The target is a protein from an Actinomycetes bacterium that contains region 4 (type 2) of an RNA polymerase sigma 70 factor.

Target sequence: MVDALWRAIDRLDLDLKLAILLRDVAGFSYSEIGEILEITLPTVKWRIYKAREGVQLALARQGLTPATDDEQAAATG

The site is a largely helical surface where hydrophobic side chains lie beside charged ones. The binder is a nanobody, which meets it with its three loops, CDR1, CDR2 and CDR3.

Starting nanobody: QVQLVESGGGLVRTGGSLRLSCAASGSLSGFSRVKWYRQAPGLQREWIATIPVGFPNFYASSVEGRFTGSRENEETVYLYLNNLEPEDTAVYYCEVSRLFSDEGYWGQGTQVTVSS

Folding the sequences together gives this model.
Amino acid sequence: MVDALWRAIDRLDLDLKLAILLRDVAGFSYSEIGEILEITLPTVKWRIYKAREGVQLALARQGLTPATDDEQAAATG
Amino acid sequence: QVQLVESGGGLVRTGGSLRLSCAASGSLSGFSRVKWYRQAPGLQREWIATIPVGFPNFYASSVEGRFTGSRENEETVYLYLNNLEPEDTAVYYCEVSRLFSDEGYWGQGTQVTVSS
């Protein structure tokens, strides 16, 4: 599971990869990520959304589904 | 449903050591990141450590070299506090978050008091 997670993250485009690493691995807030990367809050939200979508799809193709899929899907608005 | 319990706080003398624990119940196994914060009286809450899944730990400069995080298992994380100073006196909190979730879960905190 953890190895598949890192492989999926590693395959993301750099902008998406940085956003998900800062958010989901390091735990920075969306505002902090915007400051770190010098991008707007809507851009941060979009990048995290796309990064999470890409990783979750990659994991699902391998039969791996994290326990929080419903919460993640609800957060994609 | 997730419940968090911080424990291991107490009164110690300068130079002493403590082990704090952050224990989650419920379904946080496997994909949880733990962050430690502390709040001294009259001050803002301060981030001190992050214990990510599958990455090296991150520490605030104020505690690096003295505090060490260690994951016991997928539901329990320890924070070892060494060479404590009076400035470390605070209520210590853990925050647990699942990957791909924007929700964080907080405990009620554990008091650490360091006497001169």
């Amino acid at each position: 599971m953890v190895d598949a997670l890192w492989r999926a993250i590693d395959r993301l485009d750099l902008d998406l990869k940085l956003a998900i690493l800062l958010r989901d691995v390091a735990g920075f807030s969306y505002s902090e990520i915007g400051e770190i990367l010098e991008i707007t809050l809507p851009t941060v939200k979009w990048r995290i959304y796309k990064a999470r979508e890409g990783v979750q799809l990659a994991l699902a193709r391998q039969g791996l589904t994290p326990a929080t899929d419903d919460e993640q899907a609800a957060a994609t608005g | 449903q997730v419940q968090l319990v911080e424990s291991g706080g107490g009164l110690v003398r300068t130079g002493g050591s403590l082990r704090l624990s952050c224990a989650a119940s419920g379904s946080l196994s496997g994909f949880s990141r733990v962050k430690w914060y502390r709040q001294a009286p009259g001050l803002q809450r301060e981030w001190i450590a992050t214990i990510p899944v599958g990455f090296p730990n991150f520490y605030a400069s104020s505690v690096e070299g003295r505090f060490t995080g260690s994951r016991e298992n997928e539901e329990t994380v320890y924070l070892y506090l060494n060479n404590l100073e009076p400035e470390d006196t605070a209520v210590y909190y853990c925050e647990v978050s699942r990957l791909f979730s924007d929700e964080g879960y907080w405990g009620q905190g554990t008091q650490v008091t360091v006497s001169s």

Every structure and binding outcome here is a computational prediction, and none has been measured. Residues are numbered sequentially along each chain, without an antibody numbering scheme. Target residues are labelled as such, and all others belong to the nanobody. Each mutant is made from and compared with the incumbent, the best design up to that point.

Q: In CDR3, L99 rests against target L5 and D24, while R98, like S32 in CDR1, has no stable contact. How does the S32T, R98P, L99F mutant change predicted affinity?

A: It probably raises it, and this mutant becomes the incumbent. F99 keeps the leucine's partners and adds target V25, and the S101 backbone gains a hydrogen bond to target R52. T32 and P98 make no stable contact. The ring may cover the hydrophobic patch more fully and proline may stiffen CDR3, but their contributions cannot be separated here.

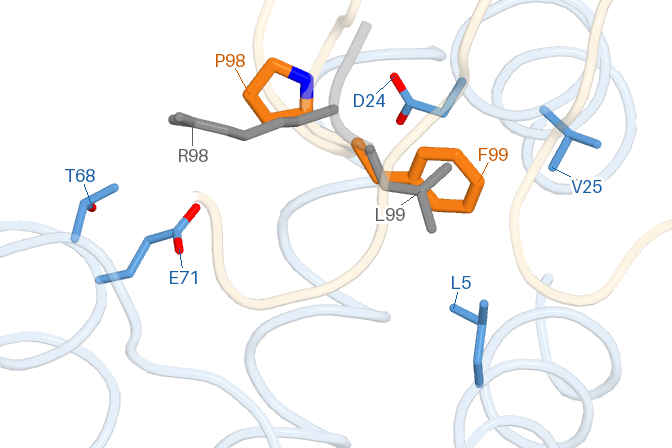
L99F and R98P near target L5, D24 and V25, with old side chains gray, new ones orange and target residues blue. Throughout, dashed lines are the polar contacts of just the one model drawn; the description keeps to bonds found in a majority of the models.

Q: F31 in CDR1 touches target M1 and L5, and F99 touches target L5, D24 and V25. F100 lies against target I20, R52, V55, Q56 and L59, its backbone hydrogen-bonded to target D24. Is predicted binding enhanced by F31Y, F99Q and F100H?

A: No, it is greatly diminished, and no reliable complex emerges. Each replacement brings polarity to a hydrophobic contact, probably making burial more costly.

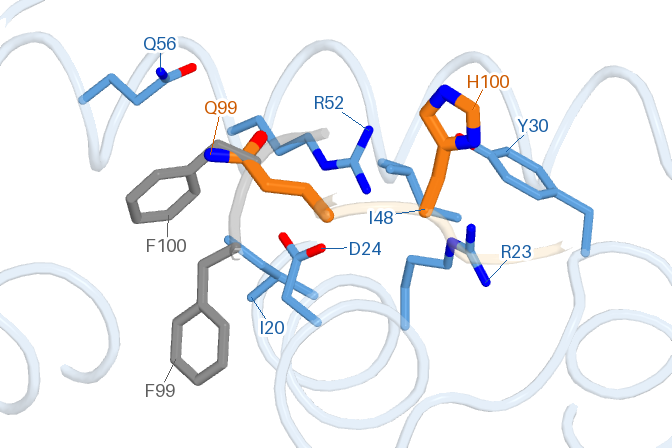
F100H and F99Q laid onto the earlier pose, near target I20, R23, D24 and R52.

Q: In CDR2, P52 sits on target V25, and F55 on target W6, L21 and V25. Up, down or flat: how do P52L and F55I affect predicted binding?

A: Far down, with no dependable pose. Both new residues are hydrophobic, so that property alone seems insufficient. The loop may need proline's constraint, phenylalanine's flat face, or both.

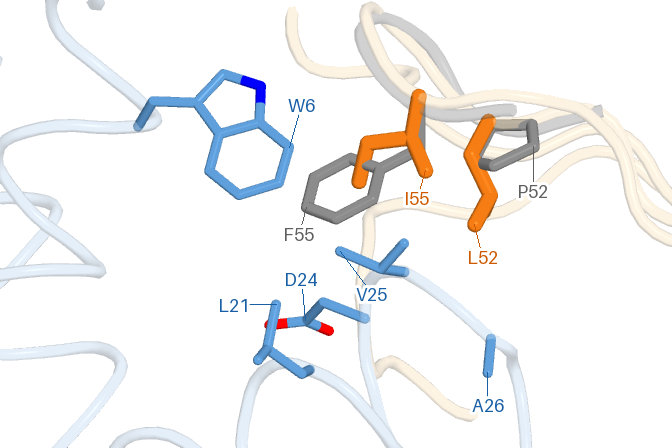
F55I and P52L laid onto the earlier pose, near target W6, L21 and V25.

Q: F100 nestles between target I20, V55 and L59, also touching target R52 and Q56. Estimate whether F100R improves, impairs or maintains binding.

A: It likely impairs it severely, leaving the nanobody's position uncertain. This lone replacement shows how much depends on position 100. Arginine would bring charge into a mostly nonpolar pocket, next to the positive target R52.

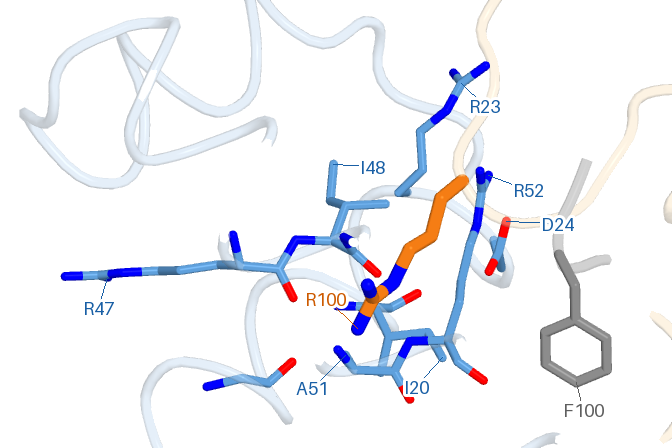
F100R laid onto the earlier pose, near target I20, R23, D24 and R52.

Q: R33 in CDR1 hydrogen-bonds to the backbone of target R23 and D24 and touches target G27, despite the like charge of that nearby arginine. F58 in CDR2 grazes target V25 and A26. How do R33L and F58D change predicted affinity?

A: They probably lower it sharply, and the complex cannot be modelled with confidence. Leucine cannot supply arginine's side-chain hydrogen bonds, and aspartate puts a charge beside nonpolar residues. Either could be responsible.

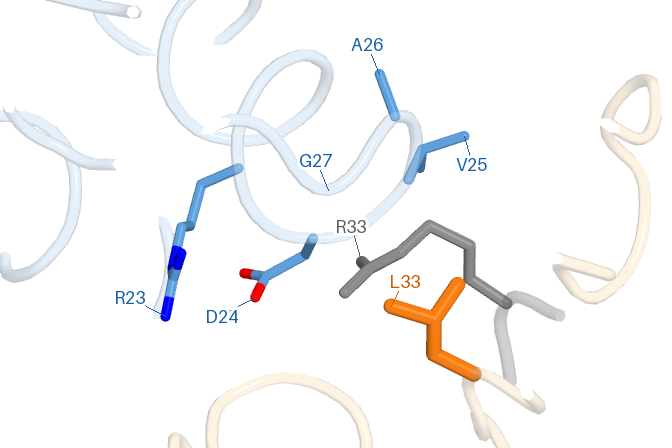
R33L beside target R23, D24 and G27.

Q: L28 and V34 in CDR1 have no lasting target contact, and F58 only brushes target V25 and A26. Is predicted binding enhanced by L28I, V34F and F58Y?

A: No, it is diminished. Y58 gains a hydrogen bond to the backbone of target A26, R33 is no longer close to the like charge of target R23, and I28 and F34 stay off the target. These seemingly helpful changes do not explain the loss, and they show that an extra hydrogen bond guarantees nothing.

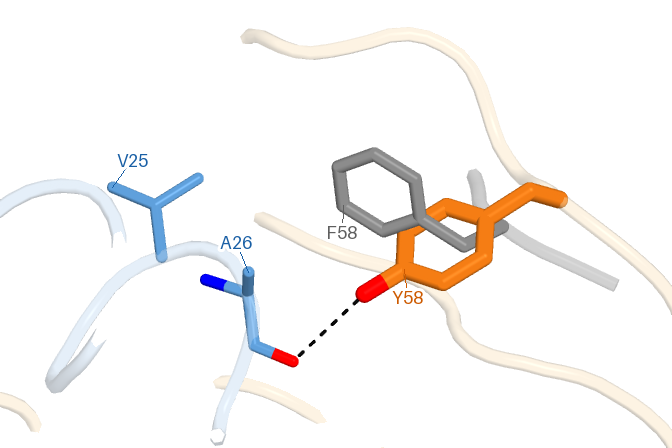
F58Y beside target V25 and A26.

Q: In CDR2, T50 and F58 both skim target V25 and A26, and the G54 backbone hydrogen-bonds to target W6. Up, down or flat: what is predicted for T50Y, G54N and F58D?

A: Steeply down, without a credible pose. Tyrosine may crowd the interface, and asparagine may disturb a turn that suits glycine. F58D also appeared in an earlier mutant that lost its pose, but it has never been tested alone.

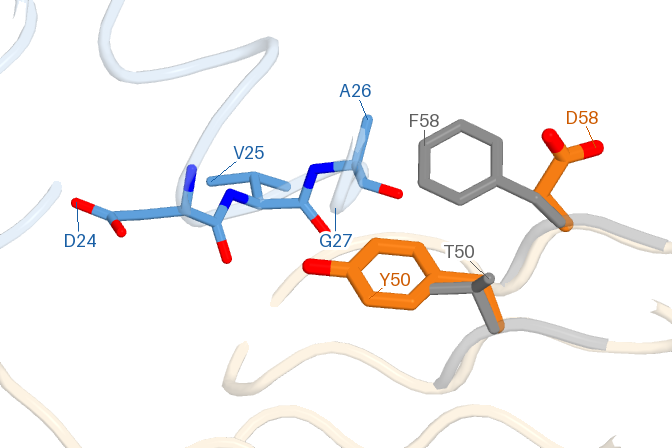
T50Y and F58D laid onto the earlier pose, near target V25, A26 and G27.

Q: F99 covers target L5, D24 and V25. D102 in CDR3 forms salt bridges with target R23 and R52, and both packs against and hydrogen-bonds to target Y30. Estimate whether F99W with D102S improves, impairs or maintains binding.

A: It likely impairs it greatly, and no trustworthy pose remains. Serine lacks the negative charge that complements the arginines, and tryptophan may be too bulky for the space at 99.

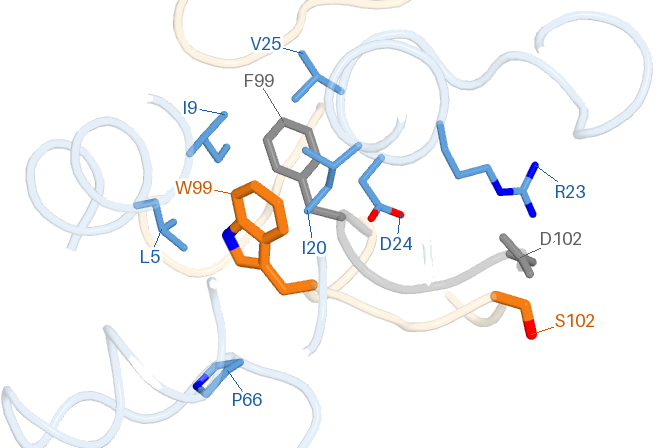
F99W and D102S near target L5, R23, D24 and V25.

Q: F31 contacts target M1 and L5, and F55 contacts target W6, L21 and V25. How do F31L and F55Y change predicted affinity?

A: They probably lower it. L31 keeps only target M1, Y55 loses target L21, and the bond from S101 to target R52 disappears. Leucine may have too little reach, while tyrosine's hydroxyl may keep the ring from settling into its hydrophobic patch.

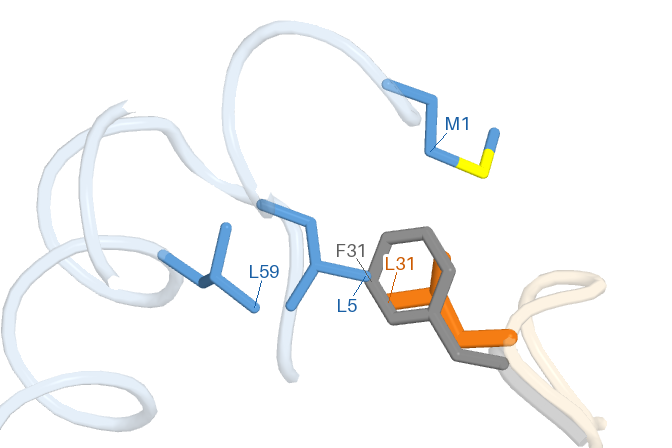
F31L near target M1, L5 and L59.

Q: P52 and F99 share target V25, and F99 also meets target L5 and D24. E103 in CDR3 has no stable partner. Is predicted binding enhanced by P52I, F99L and E103D?

A: No, it is much diminished, and the pose becomes unreliable. Leucine at 99 was compatible with a pose in the starting design, so suspicion falls more on the lost proline, though E103D or the combination could matter.

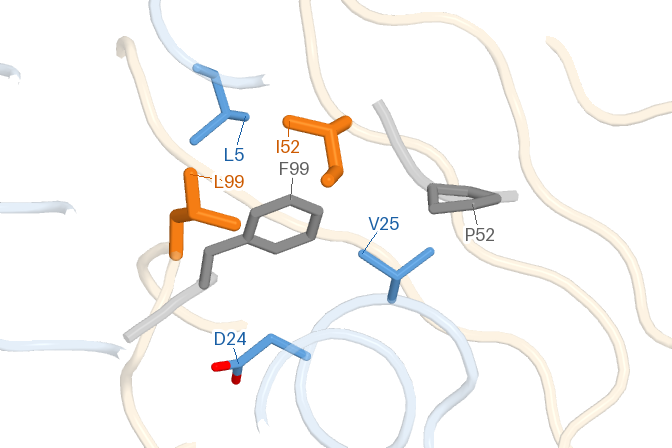
F99L and P52I near target L5, D24 and V25.

Q: P52 touches target V25, G54 bonds through its backbone to target W6, and F55 lies on target W6, L21 and V25. Up, down or flat: what is predicted for P52G, G54S and F55Y?

A: Far down, with no convincing placement. A mutant carrying F55Y kept its pose earlier, which points toward the other replacements. Removing proline's rigidity and glycine's freedom together could reshape CDR2.

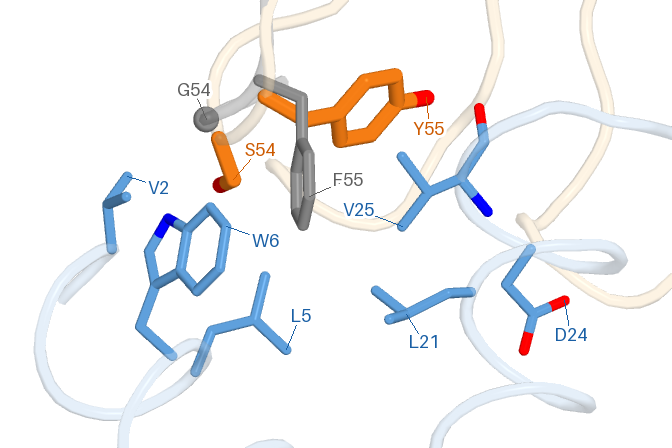
F55Y and G54S laid onto the earlier pose, near target W6, L21 and V25.

Q: The F100 ring occupies the pocket lined by target I20, R52, V55, Q56 and L59. Estimate whether F100S improves, impairs or maintains binding.

A: It likely impairs it heavily, and the pose is again uncertain. Serine is small and uncharged, so charge repulsion cannot be the general explanation at this position. What serine and arginine share is the lack of a hydrophobic ring to fill the pocket.

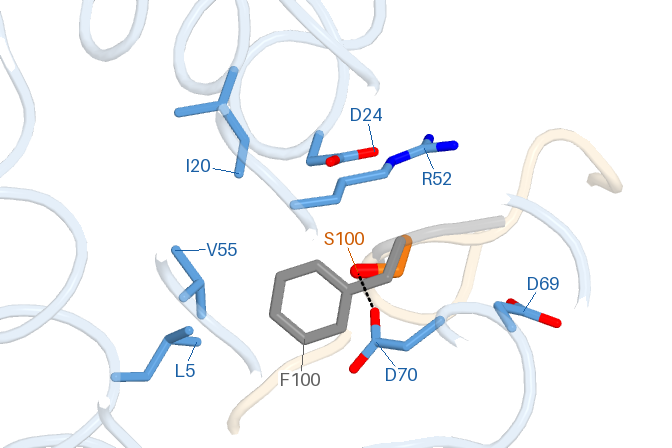
F100S near target I20, D24, R52 and V55.

Q: R33 bonds to the backbone of target R23 and D24, P52 rests on target V25, and F100 fills the pocket around target I20, V55 and L59. How do R33G, P52I and F100L change predicted affinity?

A: They probably lower it, and the nanobody shifts. G33 has no stable contact, I52 meets target W6, and L100 keeps much of the pocket but misses target L59. F31 leaves target M1 and L5, and T32 now touches the latter. K35 trades its bond to the backbone of target G27 for one to target D24, and touches target A26. Leucine seems a partial substitute at 100, and a pose without R33 or P52 is possible, though less favored.

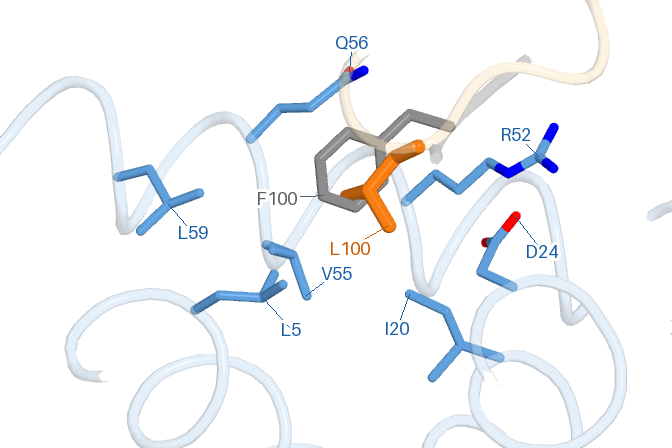
F100L among target I20, R52, V55, Q56 and L59.

Q: R33 holds the backbone of target R23 and D24, F55 covers target W6, L21 and V25, and F100 sits by target I20, V55 and L59. Is predicted binding enhanced by R33T, F55L and F100D?

A: No, it is drastically diminished, with no well-defined complex. Threonine lacks arginine's reach and leucine lacks the ring. Aspartate in a nonpolar pocket near target D24 could be enough by itself, given the other results at 100.

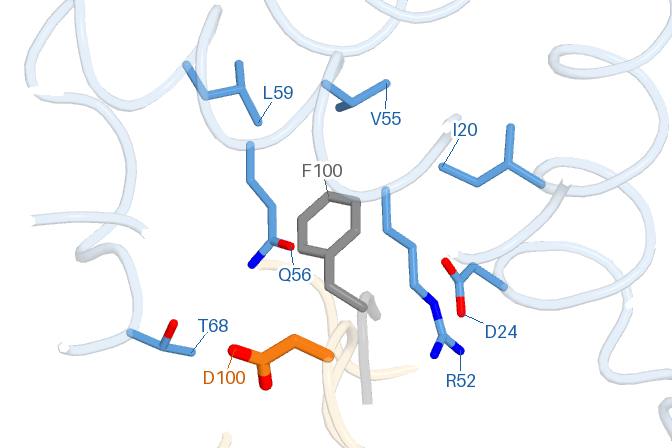
F100D laid onto the earlier pose, near target I20, D24, R52 and V55.

Q: V53 in CDR2 has no consistent contact with the target. Up, down or flat: how does V53T affect predicted binding?

A: Up, and this mutant is the new incumbent. T53 just brushes target L5, which hardly explains the gain. Threonine keeps valine's branched shape while adding a hydroxyl, which may suit a partly exposed position or steady the loop.

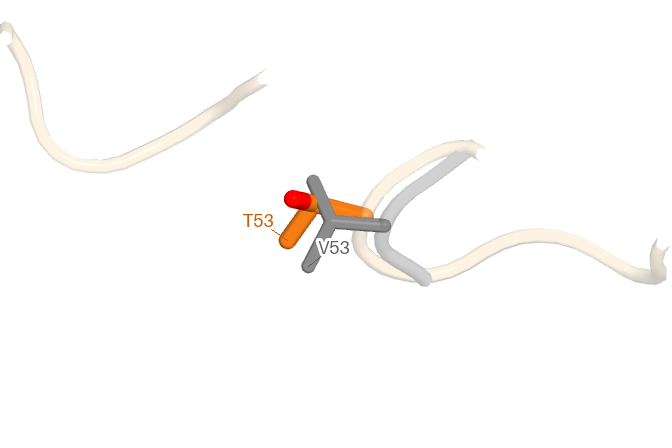
V53T, with no target residue close enough to be drawn.

Q: F99 lies on target L5, D24 and V25, and F100 on target I20, R52, V55, Q56 and L59. Estimate whether F99W with F100M improves, impairs or maintains binding.

A: It likely impairs it greatly, although a pose survives. W99 exchanges target D24 for target W6. M100 keeps the backbone bond to target D24 but loses target Q56 and L59. F31 gains target V2 and loses a contact with target L59, and G54 loses its bond to target W6. The larger ring may displace CDR2 while methionine underfills the pocket.

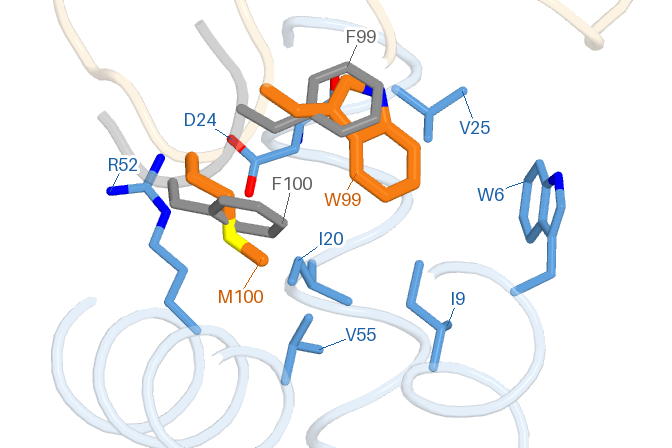
F100M and F99W near target W6, I20, V25 and V55.

Q: V34 and P98 make no stable contact, and T53 grazes target L5. How do V34M, T53V and P98R change predicted affinity?

A: They probably lower it by a wide margin. None of the new residues holds the target, yet F55 loses target L21 and S101 loses its bond to target R52. That bond first appeared in the mutant that introduced P98, which fits an indirect role in shaping CDR3. The beneficial V53T is undone too, however, and M34 may contribute.

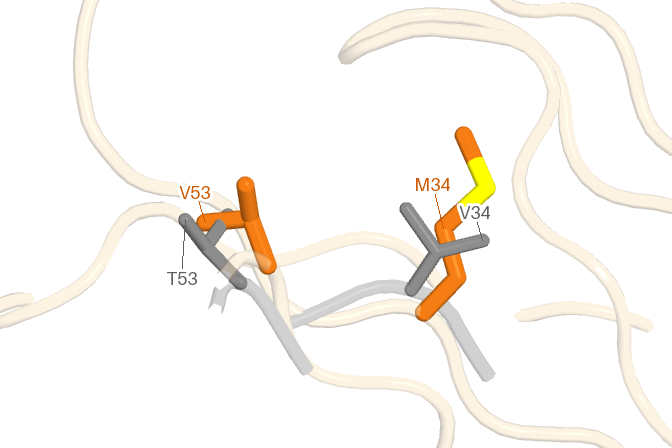
T53V and V34M, with no target residue close enough to be drawn.

Q: V34 in CDR1 and P56 and N57 in CDR2 all lack lasting target contacts. Is predicted binding enhanced by V34Y, P56E and N57P?

A: No, it is essentially unaltered, and the incumbent stays. The new residues also remain off the target. Unless their effects cancel, these positions are tolerant, so bulk at 34 is a weak explanation for the earlier losses involving V34F and V34M.

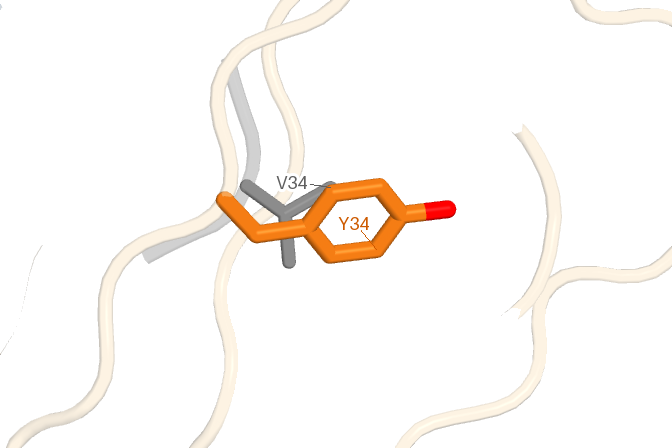
V34Y, with no target residue close enough to be drawn.

Q: F58 lightly touches target V25 and A26, and G104 in CDR3 has no stable contact. Up, down or flat: how do F58H and G104S affect predicted binding?

A: Up, and this mutant takes over as incumbent. Neither new residue contacts the target steadily, but F31 adds target V2. Histidine may suit an exposed edge, or serine may restrain CDR3. The contacts do not settle which.

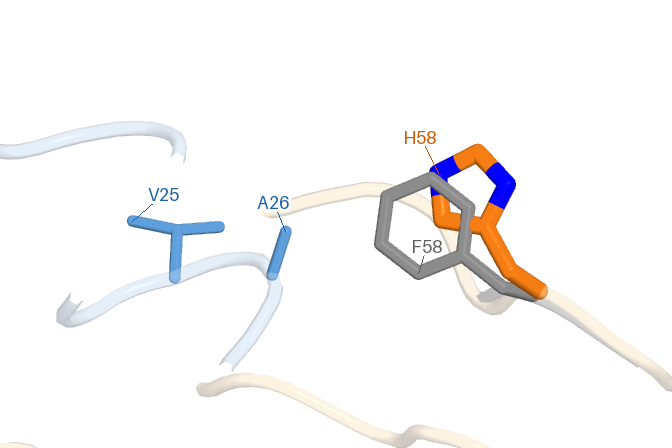
F58H near target V25 and A26.

That last mutant is the best design overall, carrying S32T, V53T, F58H, R98P, L99F and G104S. It is predicted to bind far better than the starting nanobody, with moderate confidence in the modelled interface.

Final nanobody: QVQLVESGGGLVRTGGSLRLSCAASGSLSGFTRVKWYRQAPGLQREWIATIPTGFPNHYASSVEGRFTGSRENEETVYLYLNNLEPEDTAVYYCEVSPFFSDESYWGQGTQVTVSS

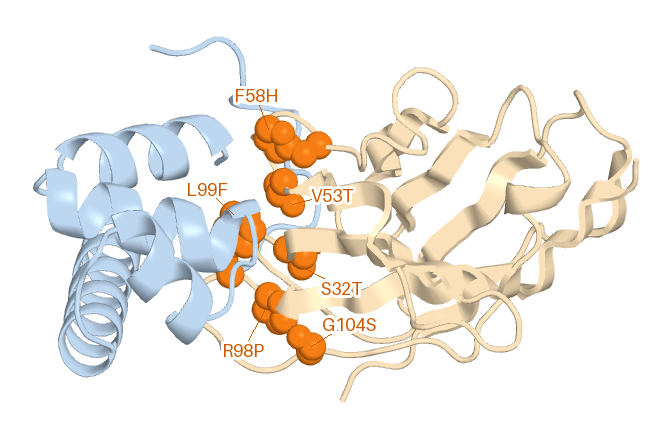
The whole final complex, with the target pale blue, the nanobody pale orange and side chains that differ from the start as orange spheres.

The predictions favor a binder that lays phenylalanines on this target's hydrophobic patches. The evidence is clearest for F100, in the pocket of target I20, V55 and L59. F99 covers target L5 and V25, F55 covers target W6, I9, L21 and V25, and F31 reaches target M1, V2, L5 and L59. Polar contacts frame these rings: an acid at 102 faces target R23, R52 and Y30, R33 and K35 bond to the target backbone, and the backbones of G54, F100 and S101 bond to target W6, D24 and R52, respectively.

The predictions also favor keeping P52, G54 and P98, probably for loop shape, and threonine at 53. They leave room for change at 34, 56 and 57, and accept histidine at 58. Above all, they argue against charged or small polar residues at 100. With less certainty, since these replacements came in groups, they disfavor aliphatic substitutes for the contacting rings, tryptophan at 99, tyrosine at 55, aspartate at 58, and removing R33 or D102.